A binding site made of loops poses a mixed chemical problem: greasy side chains lie beside polar ones and exposed backbone, and a binder has to cover the former while offering hydrogen bonds to the rest. Here the site belongs to a carbonic anhydrase from Cyanobacteriota, possibly a single domain of it, and the binder is a 74-residue minibinder that meets it with two helices.

Target sequence: MGSRTALASRPWSKHLADPQIDPTAYVHSFANVVGDVRIQPGVSVAPGSSIRADEGTPFWIGGNVLIQHGVVIHGLETGRVLGDDDQEYSVWIGPGTCVAHLALVHGPVYLGANCFIGFRSTVLNARVGDGAVVMMHSLVQDVEIPPTNWCPPVP

Starting binder: GREEERRRLEAYLRYLQDGHRANLQYLRDERAAVLAAGTPETPADLAQIEINRQVVVAFFTRMENETRRKIAAL

Backbone model:
């Protein structure tokens, strides 16, 4: 189990739940995981990443998701997406998705299964359907991108 | 039907291959720019680009192979 020492929460903030991290997941000791973050089997969280459900909450990180070096996942206090389990989340990330290094995911965000979120991309207030490829250095904001079980390239 | 599914999977495979190619081209361009700049940070930047390249290859190879397997199973 990697370190979960987080940046200090403000004392006047809501009570923060502990993360729920599957024993098979790997969270590097230099990664931060704060609040109600539900990490599924086989997830890998690389050094320098910050996953903070200290405003928007909860986060779902699906099985075998790769959170690469320096990724930031955060979310607005308001706004939610519906996960595949019909529950509300600030951030939902489907299984097999890769969030490449230095990307920013800022909820409310739904990322489907087997997506590639390119290096240094920013995704906020968006719904990205299964199988989509977000090119590096992209901004995906205020959009819904349909699943790509055949579909046009994502802008 | 079976024929529509084949067309769908083949289109997705092309989409993946295009994404794979585009991401690798971006990294080649980034590598060229790092070499041209020639700063004290160049060795670290090149190492990071290689790590990123390996991430791209691993992800896209997995997805392409899974898609090819689905096509072959039709």
């Amino acid at each position: 189990m990697g370190s979960r020492t987080a940046l200090a929460s403000r004392p006047w903030s809501k009570h923060l739940a502990d993360p729920q991290i599957d024993p098979t997941a790997y969270v590097h000791s230099f990664a931060n995981v704060v609040g109600d973050v539900r990490i599924q089997p086989g997830v890998s969280v690389a050094p320098g990443s910050s996953i903070r459900a200290d405003e928007g909450t909860p986060f779902w990180i699906g099985g075998n998701v790769l959170i690469q070096h320096g990724v930031v996942i955060h979310g607005l206090e308001t706004g939610r997406v519906l996960g595949d389990d019909d529950q509300e989340y600030s951030v939902w990330i489907g299984p097999g998705t890769c969030v490449a290094h230095l990307a920013l995911v800022h909820g409310p965000v739904y990322l489907g299964a087997n997506c590639f979120i390119g290096f240094r991309s920013t995704v906020l207030n968006a719904r990205v359907g299964d199988g989509a490829v977000v090119m590096m250095h992209s901004l995906v904001q205020d959009v819904e991108i349909p699943p790509t079980n055949w579909c046009p390239p994502v802008p | 039907g079976r024929e529509e599914e084949r067309r769908r999977l083949e289109a997705y495979l092309r989409y993946l291959q295009d994404g794979h190619r585009a991401n690798l081209q971006y990294l080649r361009d980034e590598r060229a720019a790092v070499l041209a700049a020639g700063t004290p940070e160049t060795p670290a930047d090149l190492a990071q680009i290689e790590i990123n390249r390996q991430v791209v290859v691993a992800f896209f190879t997995r997805m392409e192979n899974e898609t090819r397997r689905k096509i072959a199973a039709l």

Every structure described, and every gain, loss or lack of change, is a computational estimate rather than a measurement. Each mutant is built from and compared with the parent sequence, meaning the best design so far.

The first mutant has isoleucine in place of Phe59, a helix 2 residue whose ring lies against the target's Cys98, Asn114, Cys115 and Phe116. Relative to the parent sequence, predicted binding deteriorates. Isoleucine keeps only Cys98, and the binder's Met63 loses the target's Asn114. The shorter, branched side chain probably cannot span the patch as the ring does, and it is not retained.

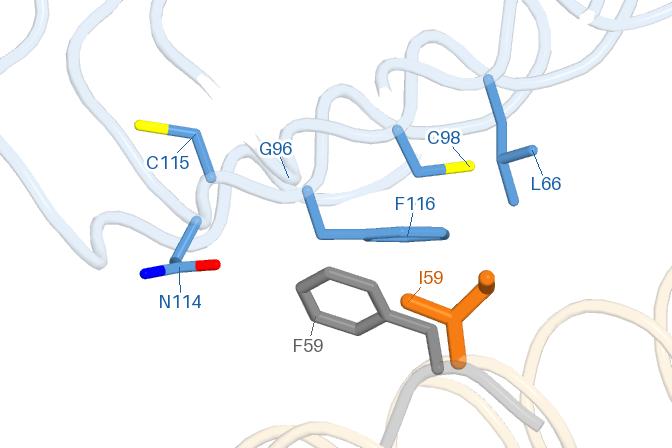
Isoleucine (orange) in place of Phe59 (gray), with target residues in blue, including Cys98, Asn114, Cys115 and Phe116. The close-ups each come from a single predicted structure, whose polar contacts are dashed; the description keeps to bonds found in a majority of the models.

Next come alanine in place of Gly19 and aspartate in place of Asn52. The glycine, on helix 1, grazes the target's Met135; the asparagine, on helix 2, hydrogen bonds to the target's His101 and rests against it and Phe119. All told, this mutant is predicted to bind far more strongly, and it becomes the parent sequence. Ala19 meets the target's Val133 and Asp52 keeps the asparagine's contacts, though the binder's Ala22 eases off Met135. Alanine may steady the helix and fill a small gap, and a carboxylate may suit histidine better, but neither mutation can be credited alone.

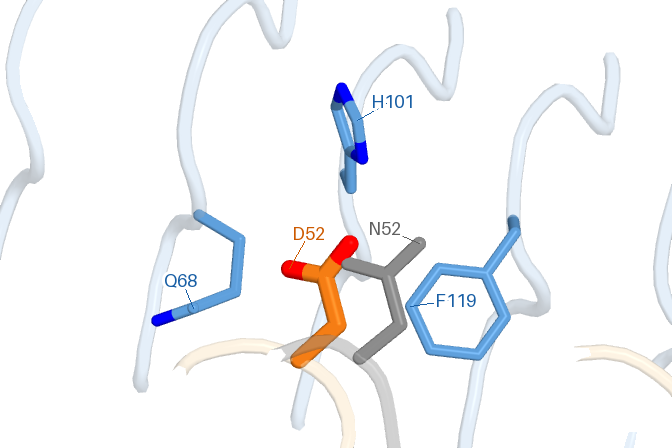
Aspartate in place of Asn52, beside the target's Gln68, His101 and Phe119.

Asparagine in place of Arg62 alters a helix 2 residue that hydrogen bonds to the target's Asn114 and Gly96 backbone. The change hurts predicted binding. Asn62 makes no lasting contact with the target, probably because it is too short.

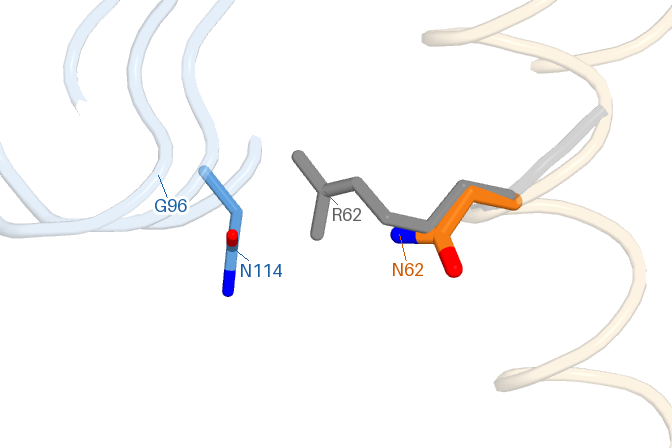
Asparagine in place of Arg62, with the target's Gly96 and Asn114.

Methionine in place of Arg62 offers those same partners a longer, nonpolar chain. Against the parent sequence, modelled binding deteriorates sharply. Met62 also finds no stable contact, suggesting that the position needs hydrogen bond donors as well as reach. The contacts do not explain why methionine fares worse than asparagine. Arginine stays.

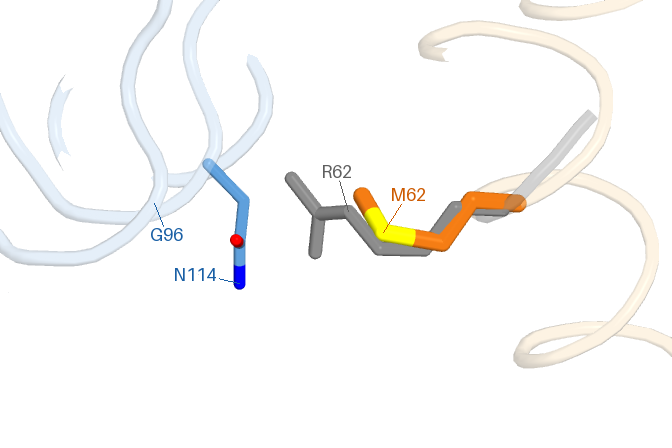
Methionine in place of Arg62, with the target's Gly96 and Asn114.

Arginine in place of Glu5 reverses a charge early in helix 1, where the glutamate has no regular partner on the target. Overall, the mutant is expected to bind more strongly, and it is carried forward. Arg5 has no regular partner either, although the binder's Asp52 gains a hydrogen bond to the target's Gln68. Longer-range electrostatics might contribute, but no direct contact accounts for the gain.

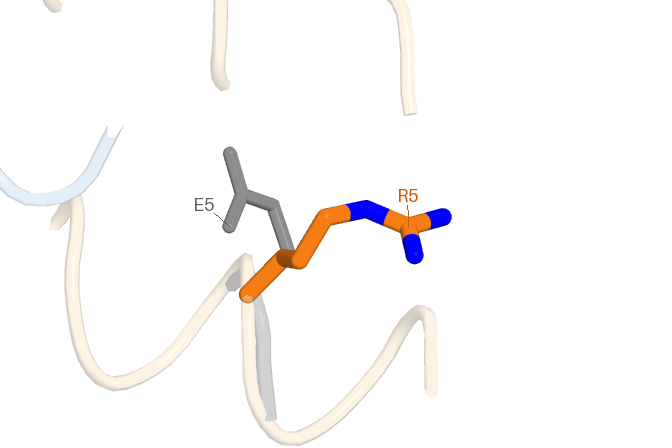
Arginine in place of Glu5, with no target residue close enough to draw.

Glutamate in place of Pro43 changes a helix 2 residue that likewise lacks a persistent target contact. The mutation is about neutral for computed binding. Glu43 does not engage the target either, which is the likely reason, and the parent sequence keeps its proline.

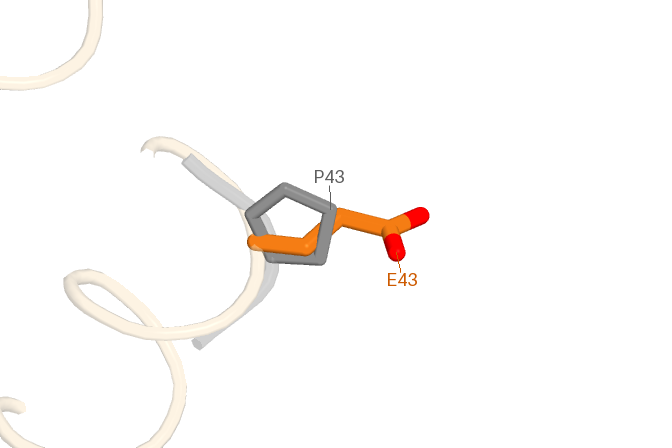
Glutamate in place of Pro43, with no target residue near enough to show.

Tyrosine in place of Ala19 is paired with methionine in place of Phe59, affecting the contacts with the target's Val133 and the patch around Cys98, respectively. Compared with the parent sequence, predicted binding falls steeply. Tyr19 reaches the target's Met135 as well as Val133, but Met59 gives up Asn114 and Cys115. The binder shifts, and its Asp52 loses the bond to Gln68. Crowding at 19, the missing ring at 59, or both could be responsible.

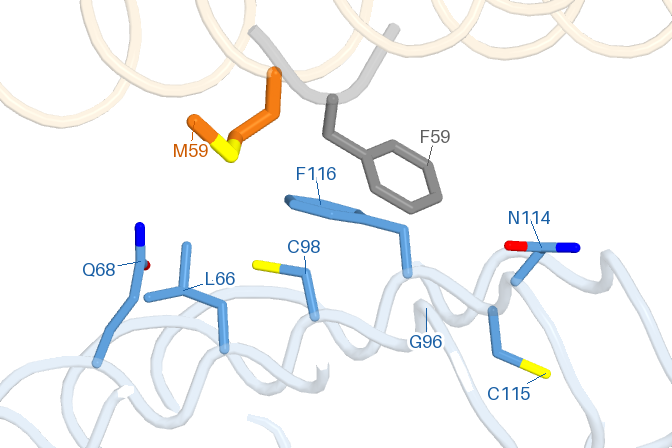
Methionine in place of Phe59, among target residues including Cys98, Asn114, Cys115 and Phe116.

Another mutant carries asparagine in place of Ala22 and leucine in place of Phe60. On helix 1, the alanine only brushes the target's Met135 and Met136; on helix 2, the phenylalanine sits against the target's Phe116 and Val133. In sum, it is modelled to bind far more weakly. Asn22 settles against Met135, but Leu60 loses Phe116 and scarcely reaches Val133, while the binder's Tyr26 and Leu27 leave the target's Phe119. Lost aromatic packing is a plausible cause, though the two mutations are not separated.

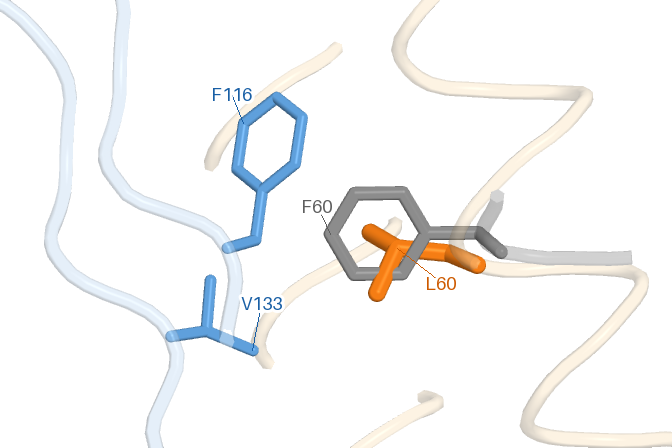
Leucine in place of Phe60, with the target's Phe116 and Val133.

Leucine in place of Ala19 comes with serine in place of Asp52. The alanine touches the target's Val133, and the aspartate bonds to the target's Gln68 and His101 while leaning on Phe119. The pair badly hurts predicted binding. No reliable bound arrangement emerges, so new contacts cannot be read; excess bulk at 19 and lost hydrogen bonds at 52 are only guesses.

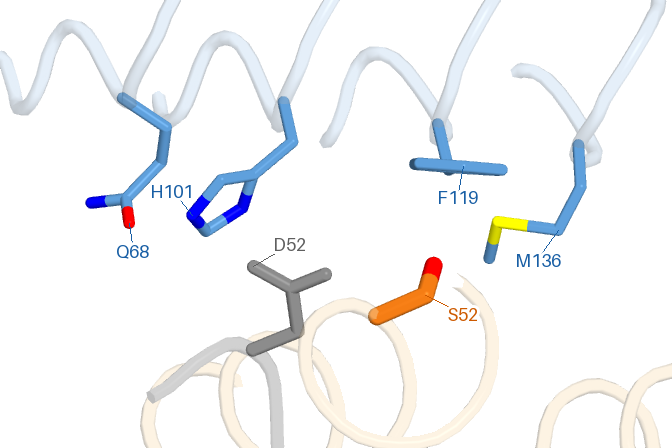
Serine in place of Asp52, with the target's Gln68, His101, Phe119 and Met136.

Aspartate in place of Tyr26 replaces a helix 1 residue that lies against the target's Phe119, Met136 and His137 and hydrogen bonds to Arg120 and His137. Relative to the parent sequence, computed binding declines. Asp26 retains only Met136, and nearby binder residues gain contacts with the target's methionines without making up the loss. An acid might seem a natural partner for Arg120, but this one apparently lacks the reach.

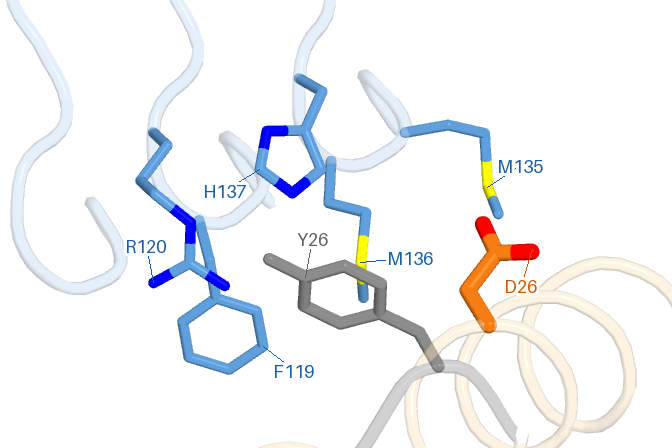
Aspartate in place of Tyr26, with target residues including Phe119, Arg120, Met136 and His137.

Now consider leucine in place of Asn23 with glutamate in place of Asp52. The asparagine, on helix 1, skims the target's Phe116, Phe119, Met135 and Met136, while the aspartate bonds to Gln68 and His101. Taken together, the mutations are predicted to weaken binding. Leu23 packs against the residues that asparagine skimmed, and Glu52 still touches His101 and Phe119, but both hydrogen bonds are gone. Preserving charge may not be enough at 52, though leucine could share the blame.

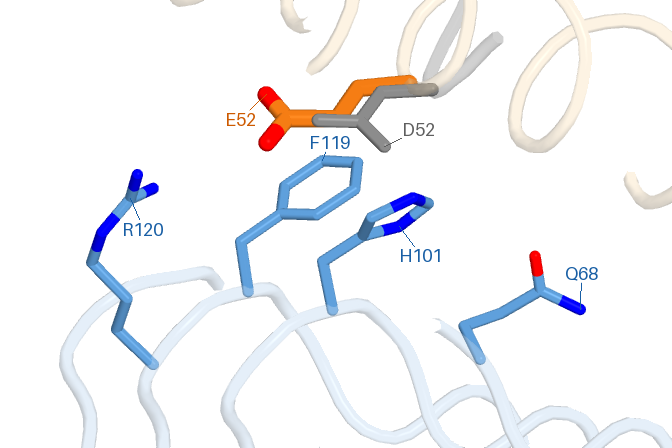
Glutamate in place of Asp52, with the target's Gln68, His101, Phe119 and Arg120.

On helix 2, alanine in place of Val55 accompanies lysine in place of Arg62. The valine rests on the target's Leu66 and Gln68, and the arginine bonds to Gly96 and Asn114. This combination greatly hurts modelled binding. Ala55 hardly reaches Gln68, and Lys62 merely grazes Asn114. Lysine keeps the positive charge but seemingly cannot reproduce arginine's spread of donors, and the smaller residue at 55 may add to the cost.

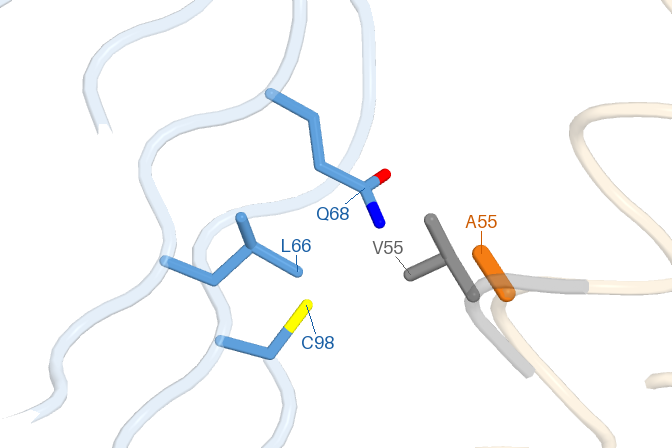
Alanine in place of Val55, with the target's Leu66, Gln68 and Cys98.

Alanine in place of Phe59 and glutamate in place of Met63 alter neighbouring turns of helix 2. Both old residues touch the target's Asn114, and the ring also covers Cys98, Cys115 and Phe116. Against the parent sequence, expected binding drops severely. The mutant cannot be placed on the target with confidence; removing a large nonpolar surface and adding a charge beside it could explain why.

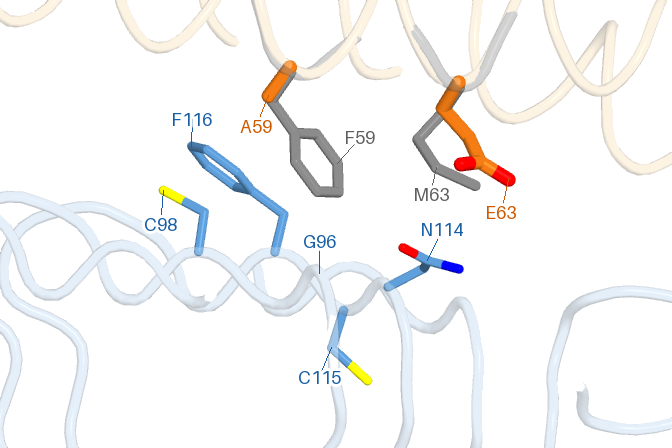
Alanine in place of Phe59 and glutamate in place of Met63, laid onto the parent's pose near the target's Cys98, Asn114 and Phe116.

Leucine in place of Tyr12 is combined with serine in place of Phe59. The tyrosine, on helix 1, bonds to the target's Gly131 backbone and lies against Gly131, Thr148 and Asn149; the phenylalanine covers the Cys98 patch. All told, the mutant is predicted to bind far more weakly. Its bound position is uncertain, perhaps because each helix has lost an aromatic anchor.

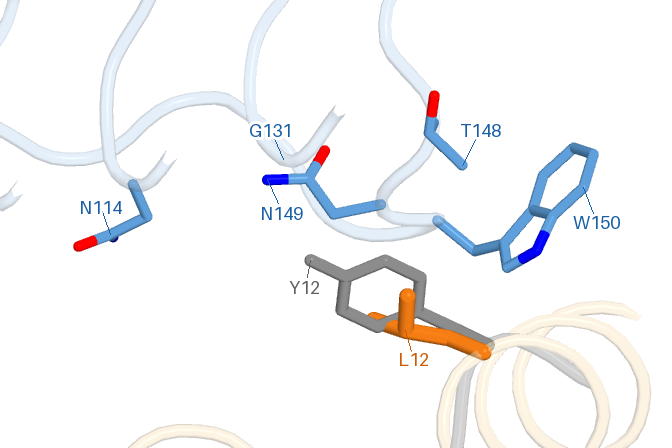
Leucine in place of Tyr12, laid onto the parent's pose near the target's Gly131, Thr148 and Asn149.

Phenylalanine in place of Leu27 and serine in place of Val55 change a helix 1 contact with the target's Phe119 and a helix 2 contact with its Leu66 and Gln68. The changes hurt computed binding considerably. Phe27 still meets Phe119, and Ser55 hydrogen bonds to Gln68 but gives up the valine's packing. The binder's Asp52 loses its own bond to Gln68, and Tyr26 its bond to the target's His137, so the new hydrogen bond looks like a poor trade.

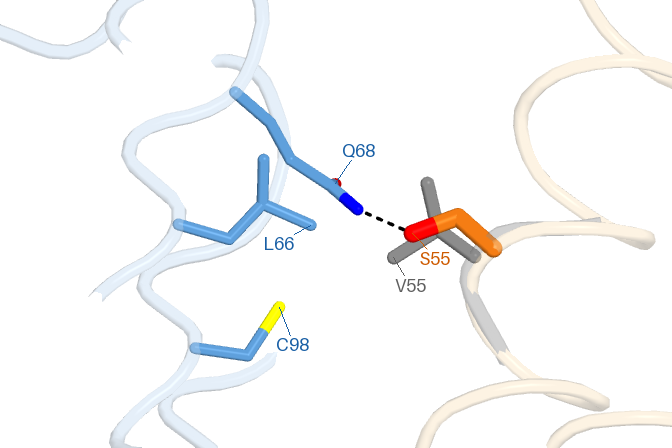
Serine in place of Val55, with the target's Leu66, Gln68 and Cys98.

Methionine in place of both Phe59 and Phe60 exchanges rings that together cover the target's Cys98, Asn114, Cys115, Phe116 and Val133. Relative to the parent sequence, predicted binding deteriorates greatly. Met59 keeps Cys98 and Phe116, Met60 keeps only Val133, and the binder's Tyr15, Tyr26 and Leu27 lose packing. Hydrophobicity alone seems insufficient, with flexible chains filling this surface less well than flat rings.

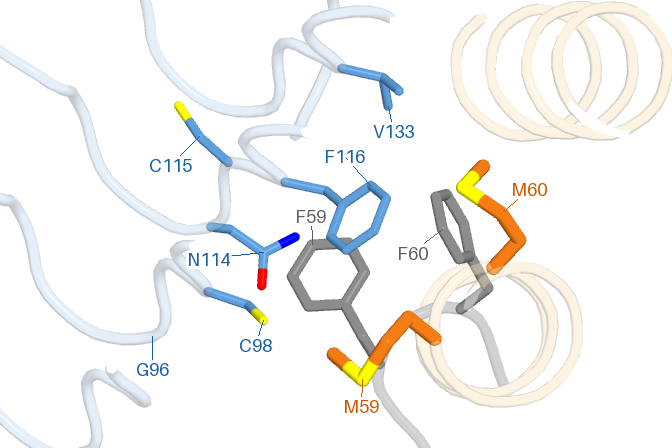
Methionine in place of Phe59 and Phe60, with target residues including Cys98, Asn114, Phe116 and Val133.

On helix 1, phenylalanine in place of Arg8 joins isoleucine in place of Ala19; the old residues touch the target's Trp150 and Val133, respectively. Overall, the mutant is expected to bind far more weakly. Yet Phe8 spreads along the target from Asn149 to Pro152 and Ile19 adds Met135, while the binder's Tyr12 stops packing against Gly131. These contacts do not explain so large a loss. Every mutant with a bulky residue at 19 fares poorly, which suggests crowding, but each carries a second mutation.

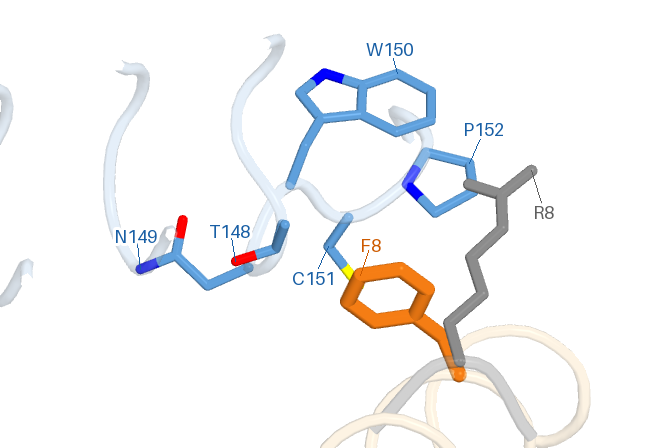
Phenylalanine in place of Arg8, with the target's Thr148, Asn149, Trp150, Cys151 and Pro152.

The best design overall has arginine in place of Glu5, alanine in place of Gly19 and aspartate in place of Asn52. It is predicted to bind far better than the start, with a confidently modelled interface.

Final binder: GREERRRRLEAYLRYLQDAHRANLQYLRDERAAVLAAGTPETPADLAQIEIDRQVVVAFFTRMENETRRKIAAL

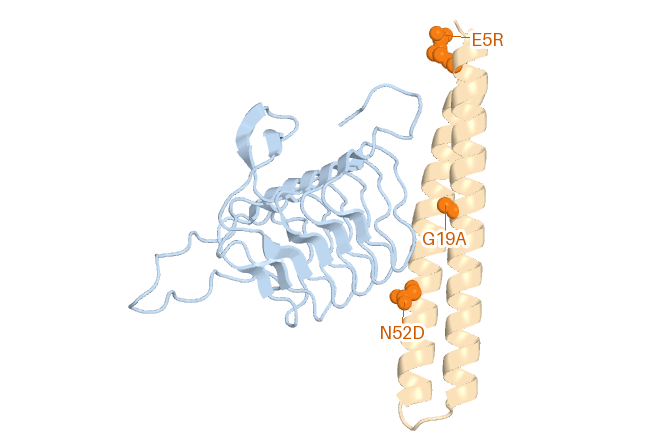
The final complex, with the target pale blue, the binder pale orange and the side chains that differ from the start as orange spheres.

The predictions favor a binder with an aromatic core and well-placed polar groups around it. On helix 2, that means phenylalanines at 59 and 60 around the target's Phe116, valine at 55 against Leu66, aspartate at 52 for His101 and Gln68, and arginine at 62 for Gly96 and Asn114. On helix 1, it means tyrosines at 12 and 15 bonding to target backbone, tyrosine at 26 reaching Arg120 and His137, a small alanine at 19, and arginine over glutamate at 5. Single mutations support the choices at 5, 26, 59 and 62; the rest depend on paired mutations or, for Tyr15, contacts alone. The predictions argue against replacing the rings with smaller or flexible chains, enlarging position 19, shrinking 55, and assuming that a residue of like charge will do at 52 or 62.